# Substitutions in a nanobody against an ATP synthase delta/epsilon protein

The target is an ATP synthase F1 complex delta/epsilon subunit N-terminal domain-containing protein from unclassified Candidatus Omnitrophota.

Target sequence: MSYQLQIITPQGKAYENQIEHAEVPAESGYFGVLSNHAPLLSSSAGGRLTLREKGGKTRVFSVGPGFFETRKNQAVLMTESFSEKN

Starting nanobody, numbered sequentially along the chain: QVKLQESGGGLVQPGESLTLSCAVSVRFTDVYANGWYRQAPGKQREMVASINILGKITYLDSVKGRFTVSRDNTKNTVKLQMNSLKPEDTAIYYCNAMVRLDDEYDAYWGQGTQVTVSS

Structure prediction before any mutation:
Amino acid sequence: MSYQLQIITPQGKAYENQIEHAEVPAESGYFGVLSNHAPLLSSSAGGRLTLREKGGKTRVFSVGPGFFETRKNQAVLMTESFSEKN
Amino acid sequence: QVKLQESGGGLVQPGESLTLSCAVSVRFTDVYANGWYRQAPGKQREMVASINILGKITYLDSVKGRFTVSRDNTKNTVKLQMNSLKPEDTAIYYCNAMVRLDDEYDAYWGQGTQVTVSS
């Protein structure tokens, strides 16, 4: 099962893909997001964002402070910065 | 479509105040975050202040205590109160909004308003 994730910065949409799981930096720790997660709107402190994309590939990013929303099997992370870590 | 229009810029003396406004053409329930950015000649655009739908506010360190960002949901506007202006604050100021429309998210910019603080 997968859901669409969009990541938005002030420069515009920086990421859009079907993903299976997101591990999102919250204000105190991390939380996991699978498909059909209950509706949620929460602050994100910034830090490491780990995504498992549809097909199983795991990618790791650095994100700034912002907030995360999931509803109706879709998600958005709005963040000040977004870059991939190697 | 989403339109942002800045107003309130102008020429002022050091120590004076200005209020910038940004009118947003969509309901604020669809506006998830707003920011004020500025760009001086020869410099990169920098964030000055931001406010999101959860009420979290962030300021550039050099403007803390002098600038205040706020949202007016009844007028669909975002304001930047700028007090104790300095020549270093001279720039074009831009409004930004992160918006959800039709389950799509994107960011939009205004065209900017000039603020000039005489030296």

All structures and binding outcomes described here are computed predictions, not measurements.

1. A107G, in the nanobody's CDR3, is predicted to bind more weakly than the starting design, which remains the parent sequence. The alanine methyl rests against target P10, and with glycine the complex cannot be modelled reliably. Losing that small nonpolar contact, or loosening the backbone, may be the cause.

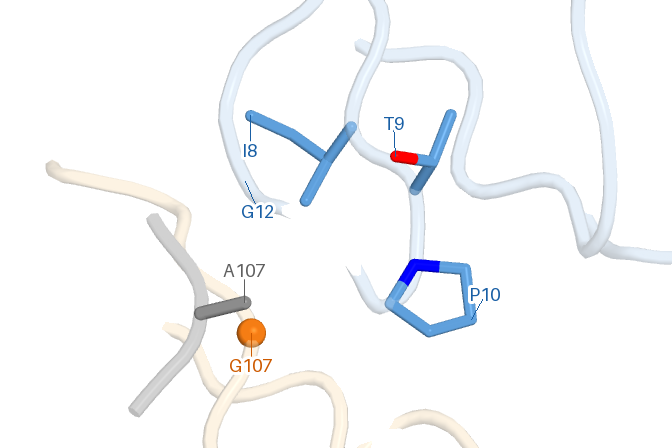
A107G beside target I8, T9, P10 and G12, with the old side chain gray, the new one orange and target residues blue. Here and below, any dashes link polar atoms that lie close in one sampled model; some don't hold up in repeat predictions, and the text doesn't count them.

2. Y32H with Y105L underperforms in silico. In the parent sequence, both tyrosines hydrogen-bond to target E69 and touch M78, with Y32 (CDR1) also covering target F67 and Y105 (CDR3) covering target I8 and V76. The variant has no dependable binding mode. Smaller side chains probably cover this hydrophobic surface less well, though neither substitution is tested alone.

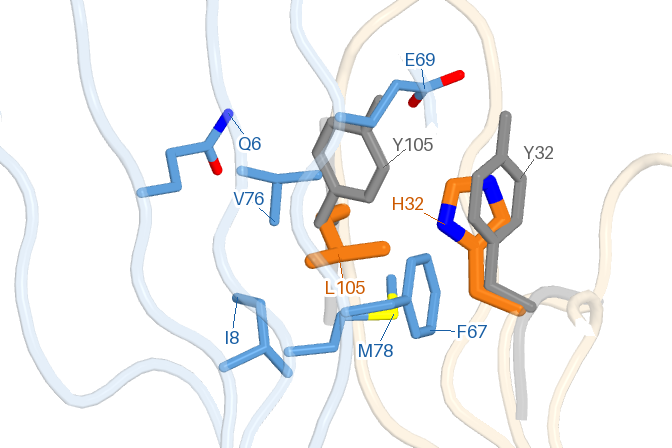
Y32H and Y105L overlaid on the parent pose, near target I8, F67, E69, V76 and M78.

3. M98I leaves predicted affinity about the same and is not kept. This CDR3 methionine contacts target T9, P10 and M78, while isoleucine contacts I8 and M78. One set of hydrophobic contacts appears to compensate for the other in this background.

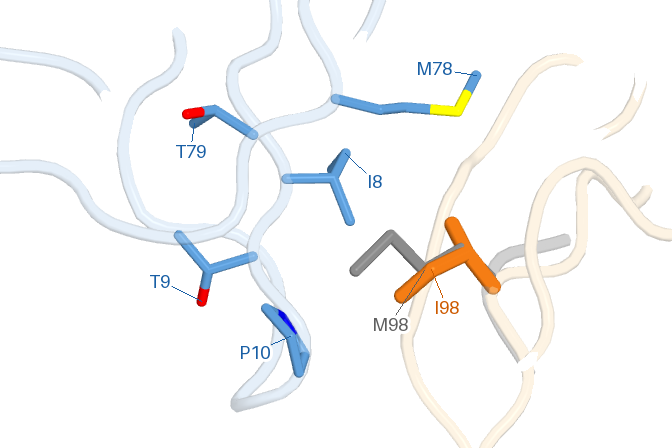
M98I among target I8, T9, P10 and M78.

4. With E104Y and D106I in CDR3, predicted affinity is lower. Binder E104 forms a salt bridge with target K13, although it also lies near the negative E16, and binder D106 only grazes target I8, G12 and K13. Removing both acids near that lysine may be costly, but the variant's placement is too uncertain to tell.

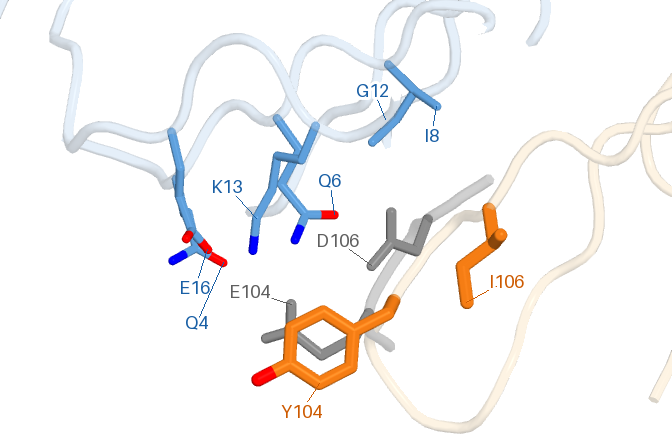
E104Y and D106I near target I8, G12, K13 and E16.

5. The variant carrying Y32F and R100L is predicted to bind more weakly. Phenylalanine lacks the hydroxyl that bonds to target E69, and leucine removes a CDR3 positive charge close to target R71. Any relief of that repulsion seems insufficient, and without a trustworthy model of the complex the loss cannot be traced to either substitution.

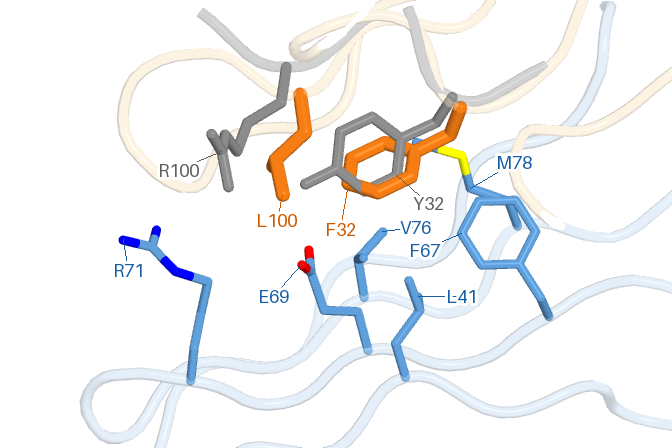
Y32F and R100L overlaid on the parent pose, near target F67, E69, R71 and M78.

6. R100G combined with A107D underperforms by a wide margin in silico. No clear docking arrangement emerges. Aspartate puts a charge where alanine meets the nonpolar ring of target P10, and glycine may make CDR3 floppier even as it removes the arginine near target R71. Either could contribute.

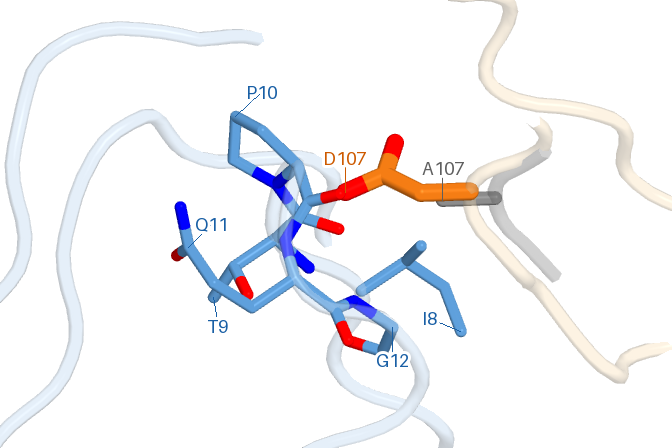
A107D overlaid on the parent pose, beside target T9, P10 and Q11.

7. A107Y performs on a par with the parent sequence in silico and is not adopted. Tyrosine retains the contact with target P10 and extends to I8 and T9. The position evidently has room for a ring, but the added contact brings no predicted gain.

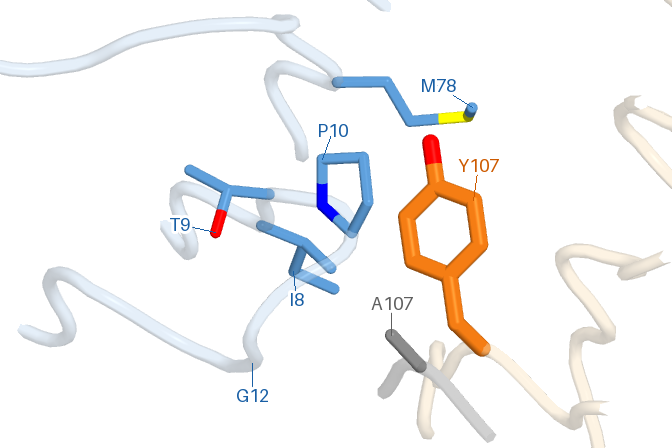
A107Y with target I8, T9, P10 and M78.

8. Predicted affinity is essentially unchanged by L54R in CDR2, so leucine stays. The leucine lies against target L41 and S42, whereas arginine hydrogen-bonds to S43. Trading packing for a polar contact looks roughly even here, which suggests a tolerant position.

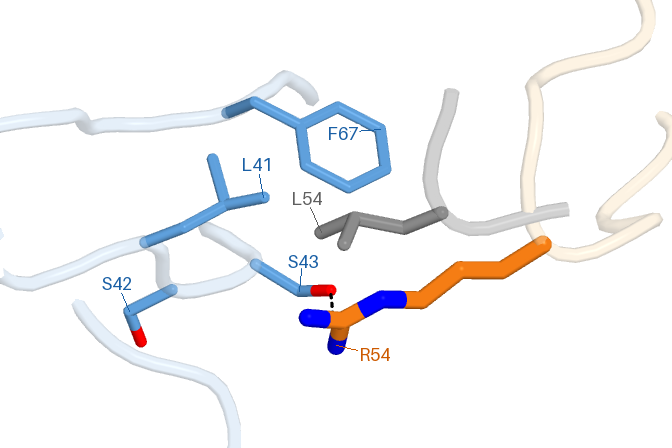
L54R near target L41, S42, S43 and F67.

9. N96G and D103S, both in CDR3, together lower predicted affinity. Binder N96 sits against target P10 and hydrogen-bonds to its backbone, while binder D103 pairs with the charge of target R71. The shorter replacements probably cannot supply these interactions, although the variant's own contacts are unresolved.

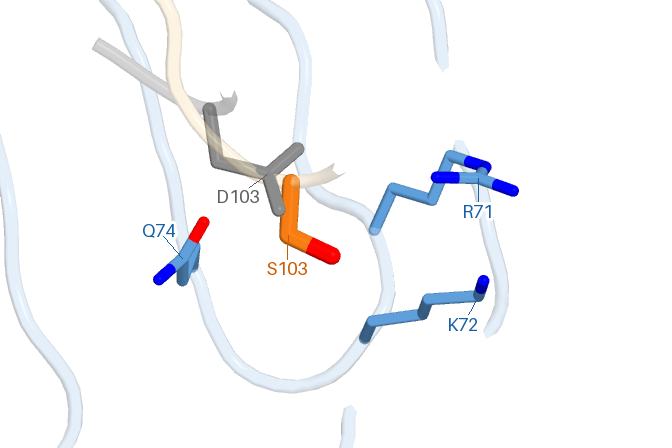
D103S near target R71, K72 and Q74.

10. M98I paired with R100W is predicted to bind more weakly. The model finds no convincing fit to the target. Because M98I alone is neutral in this parent sequence, suspicion falls on the tryptophan or on the combination. A bulky ring may be hard to accommodate near target R71, even though it removes a like charge.

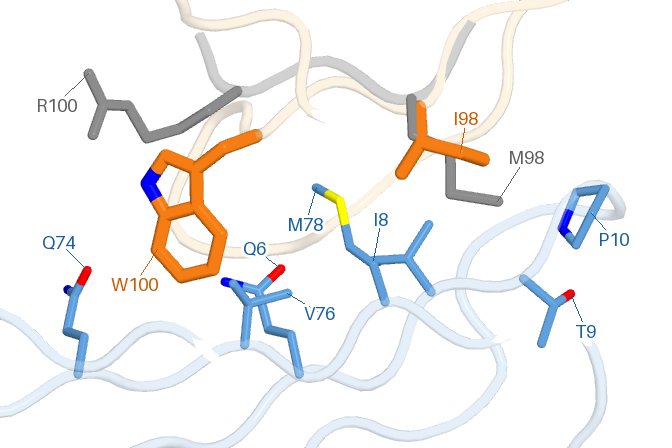
M98I and R100W overlaid on the parent pose, near target I8, P10, V76 and M78.

11. L54I with D103Q makes little difference to predicted affinity, and neither is retained. Isoleucine keeps leucine's contacts with target L41 and S42 and adds S43. Glutamine gives up the salt bridge to target R71, and a backbone hydrogen bond to target Q6 appears. That salt bridge therefore seems replaceable, at least in this pairing.

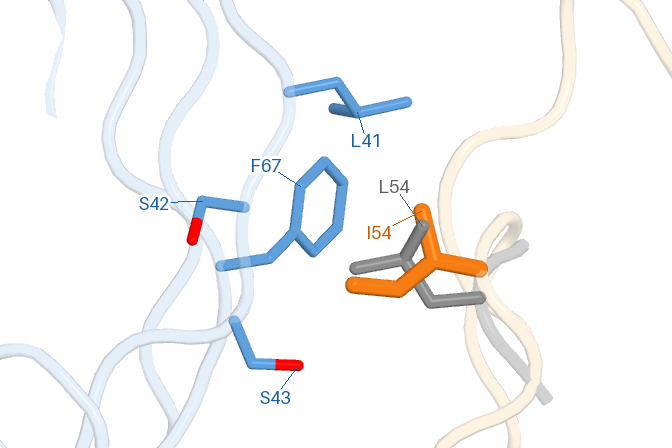
L54I beside target L41, S42, S43 and F67.

12. In silico, Y105L plus D106H underperforms the parent sequence. The variant cannot be placed with confidence. Binder D106 has only glancing contacts to lose, whereas Y105 covers target I8, V76 and M78 and bonds to E69. Both variants containing Y105L fare worse, which points to the tyrosine without isolating it.

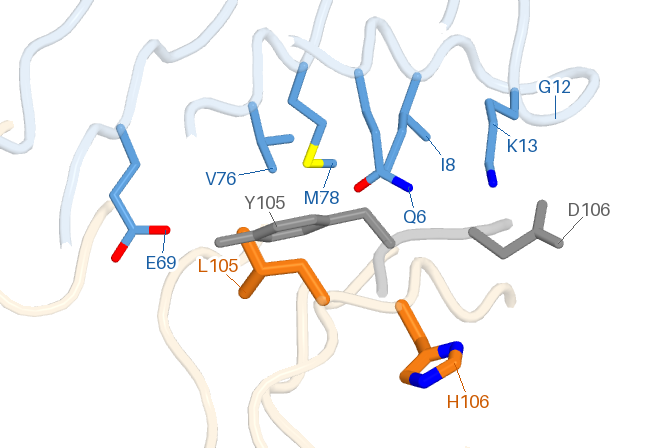
Y105L and D106H near target I8, K13, E69, V76 and M78.

13. Predicted affinity drops with N52S and A107S. In the parent sequence, N52 of CDR2 touches target F67 and binder A107 touches target P10. Serine is shorter than the first and more polar than the second, so either contact could suffer. No reliable structure is available to distinguish them.

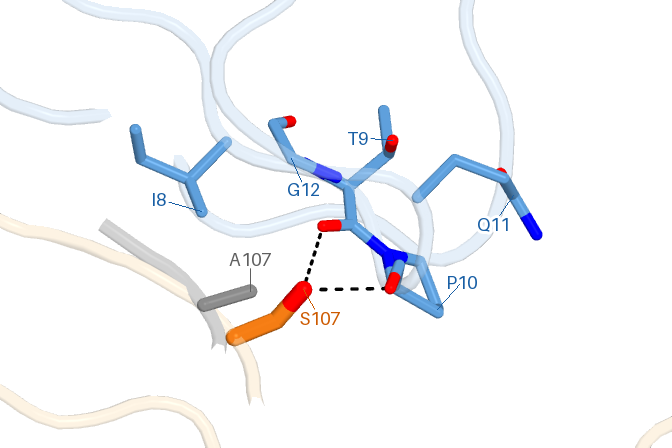
A107S beside target T9, P10, Q11 and G12.

14. A33I, in CDR1, is predicted to bind far more tightly, and this variant becomes the parent sequence. Alanine scarcely reaches target F67, but isoleucine fits against G66, F67 and M78, probably filling a hydrophobic gap. Nearby, binder M47 now touches target E80, binder S50 hydrogen-bonds to that glutamate, and binder N52 bonds to target S43, while binder L54 leaves target L41. A single substitution can thus reshape contacts well beyond its own.

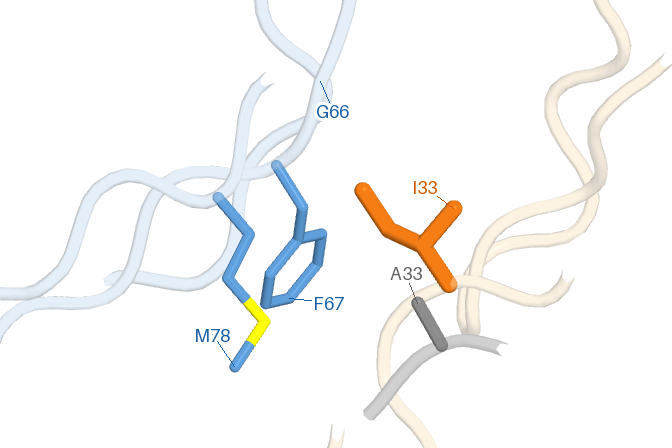
A33I with target G66, F67 and M78.

15. I33P makes predicted affinity far lower than that of the new parent sequence. No credible complex is found. Proline cannot reproduce isoleucine's reach toward target G66, F67 and M78, and its constrained backbone, which lacks an amide hydrogen, may also distort the end of CDR1.

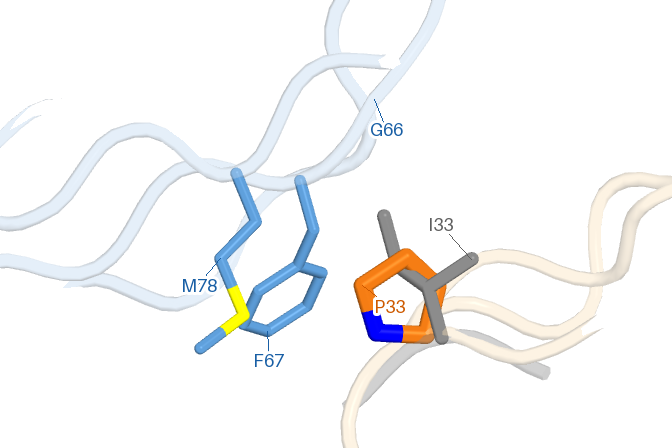
I33P overlaid on the parent pose, near target G66, F67 and M78.

16. M98I, now in the I33 background, underperforms in silico. Methionine here spans target I8, T9, P10 and M78, while isoleucine retains only I8 and M78. Binder S50 also loses its bond to target E80 and binder L54 leaves target S42, although binder N52 gains target F67. The same substitution is neutral in variant 3, perhaps because reaching I8 is a gain there, whereas here methionine already does so.

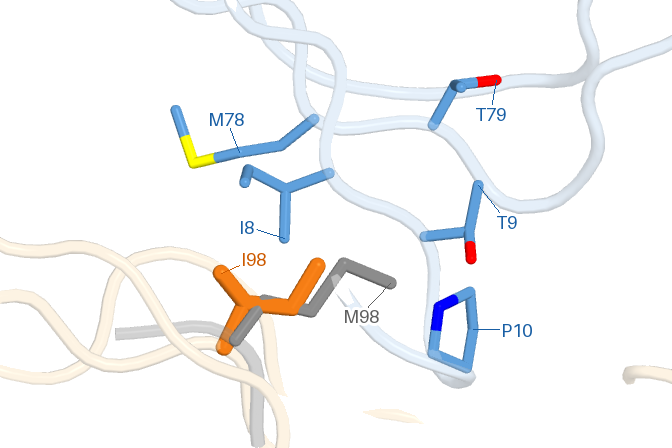
M98I among target I8, T9, P10, M78 and T79.

17. The L54F and A107G variant is predicted to bind much more weakly. Phenylalanine keeps leucine's contact with target F67 but not S42, and glycine hardly reaches target P10. Binder Y32 separates from target E69 and binder I33 from target M78, while binder N52 picks up target F67. A107G is a plausible contributor, given its effect alone in variant 1, but the share due to L54F is unknown.

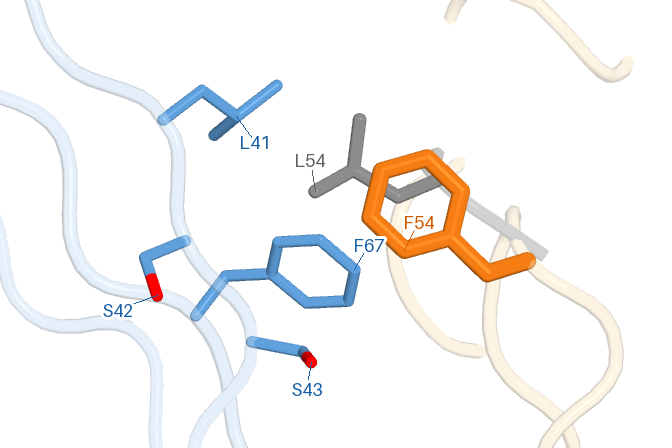
L54F near target L41, S42, S43 and F67.

18. N52Q gives lower predicted affinity. Glutamine preserves the hydrogen bond to target S43, and also touches target G66 and bonds to its backbone. Meanwhile, binder L54 and K56 lose their contacts with target S42 and S43, respectively. The longer side chain may gain its own contacts at the expense of its CDR2 neighbours.

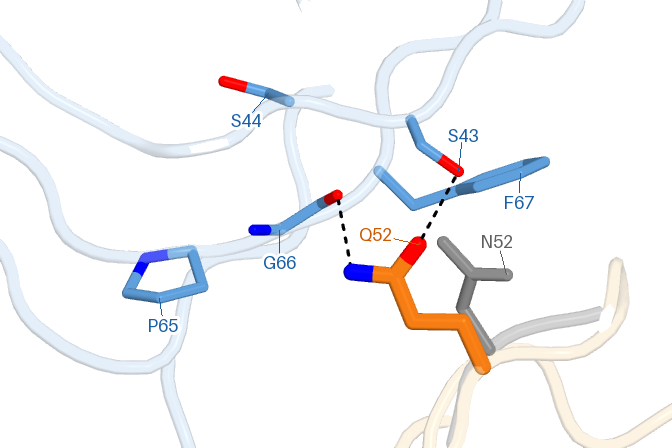
N52Q with target S43, P65, G66 and F67.

19. L54Y with T58R, both in CDR2, outperforms the parent sequence in silico, and both are kept. Threonine only skims target P65 and E80, whereas arginine lies along P65 and forms a salt bridge with E80. Tyrosine holds on to target F67 but not S42. Binder Y32 trades target E69 for L41, binder I33 trades target G66 for E80, and binder N52 gains target F67. The new charge pair is an attractive explanation, but neither substitution is tested separately.

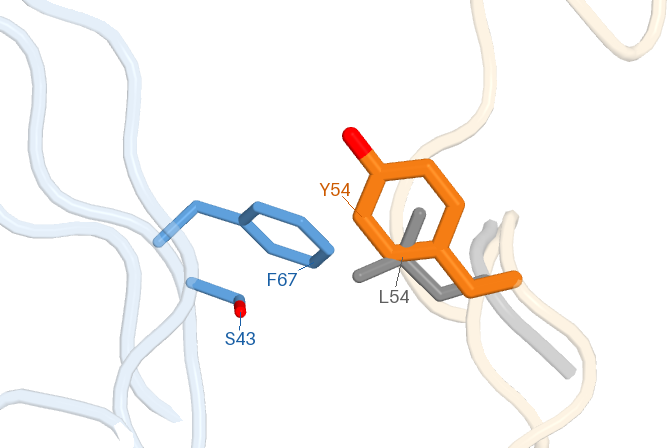
L54Y near target S43 and F67, with the previous binder overlaid on the new pose.

The best design overall is variant 19, which carries A33I, L54Y and T58R. It is predicted to bind far more tightly than the starting nanobody, and its interface is modelled with confidence.

Final sequence: QVKLQESGGGLVQPGESLTLSCAVSVRFTDVYINGWYRQAPGKQREMVASINIYGKIRYLDSVKGRFTVSRDNTKNTVKLQMNSLKPEDTAIYYCNAMVRLDDEYDAYWGQGTQVTVSS

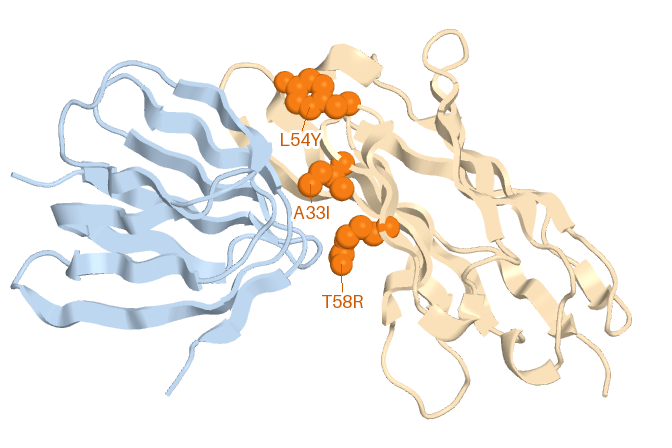
The final complex, with the target pale blue, the binder pale orange and the side chains of A33I, L54Y and T58R as orange spheres.

The predictions favor a binder that covers the target's hydrophobic strand surface around F67 and M78. The clearest gain comes from a branched nonpolar side chain, isoleucine, at binder position 33. Around it, the favored design has tyrosines at 32 and 105 and a flexible methionine at 98, while binder N52, I53 and Y54 gather on target F67. The hydrogen bond from Y32 to target E69 appears dispensable, since the final design lacks it.

Target P10 is a second anchor, surrounded by binder Y37, N96, M98, A107 and W109, the last of which also hydrogen-bonds to its backbone. Position 107 seems to need a side chain that can lie against the proline, and both alanine and tyrosine serve.

Complementary polar groups complete the modelled interface. Binder S50 and R58 engage target E80, and binder K56, R100 and D103 form salt bridges with target E27, E69 and R71, respectively. Binder positions 54 and 103 tolerate some variation.

The predictions disfavor proline at 33, glycine at 107, glutamine at 52 and, once I33 is present, isoleucine at 98. On the weaker evidence of paired substitutions, they also argue against replacing Y32, R100 or Y105, stripping the acids from 104 and 106, or putting aspartate or serine at 107.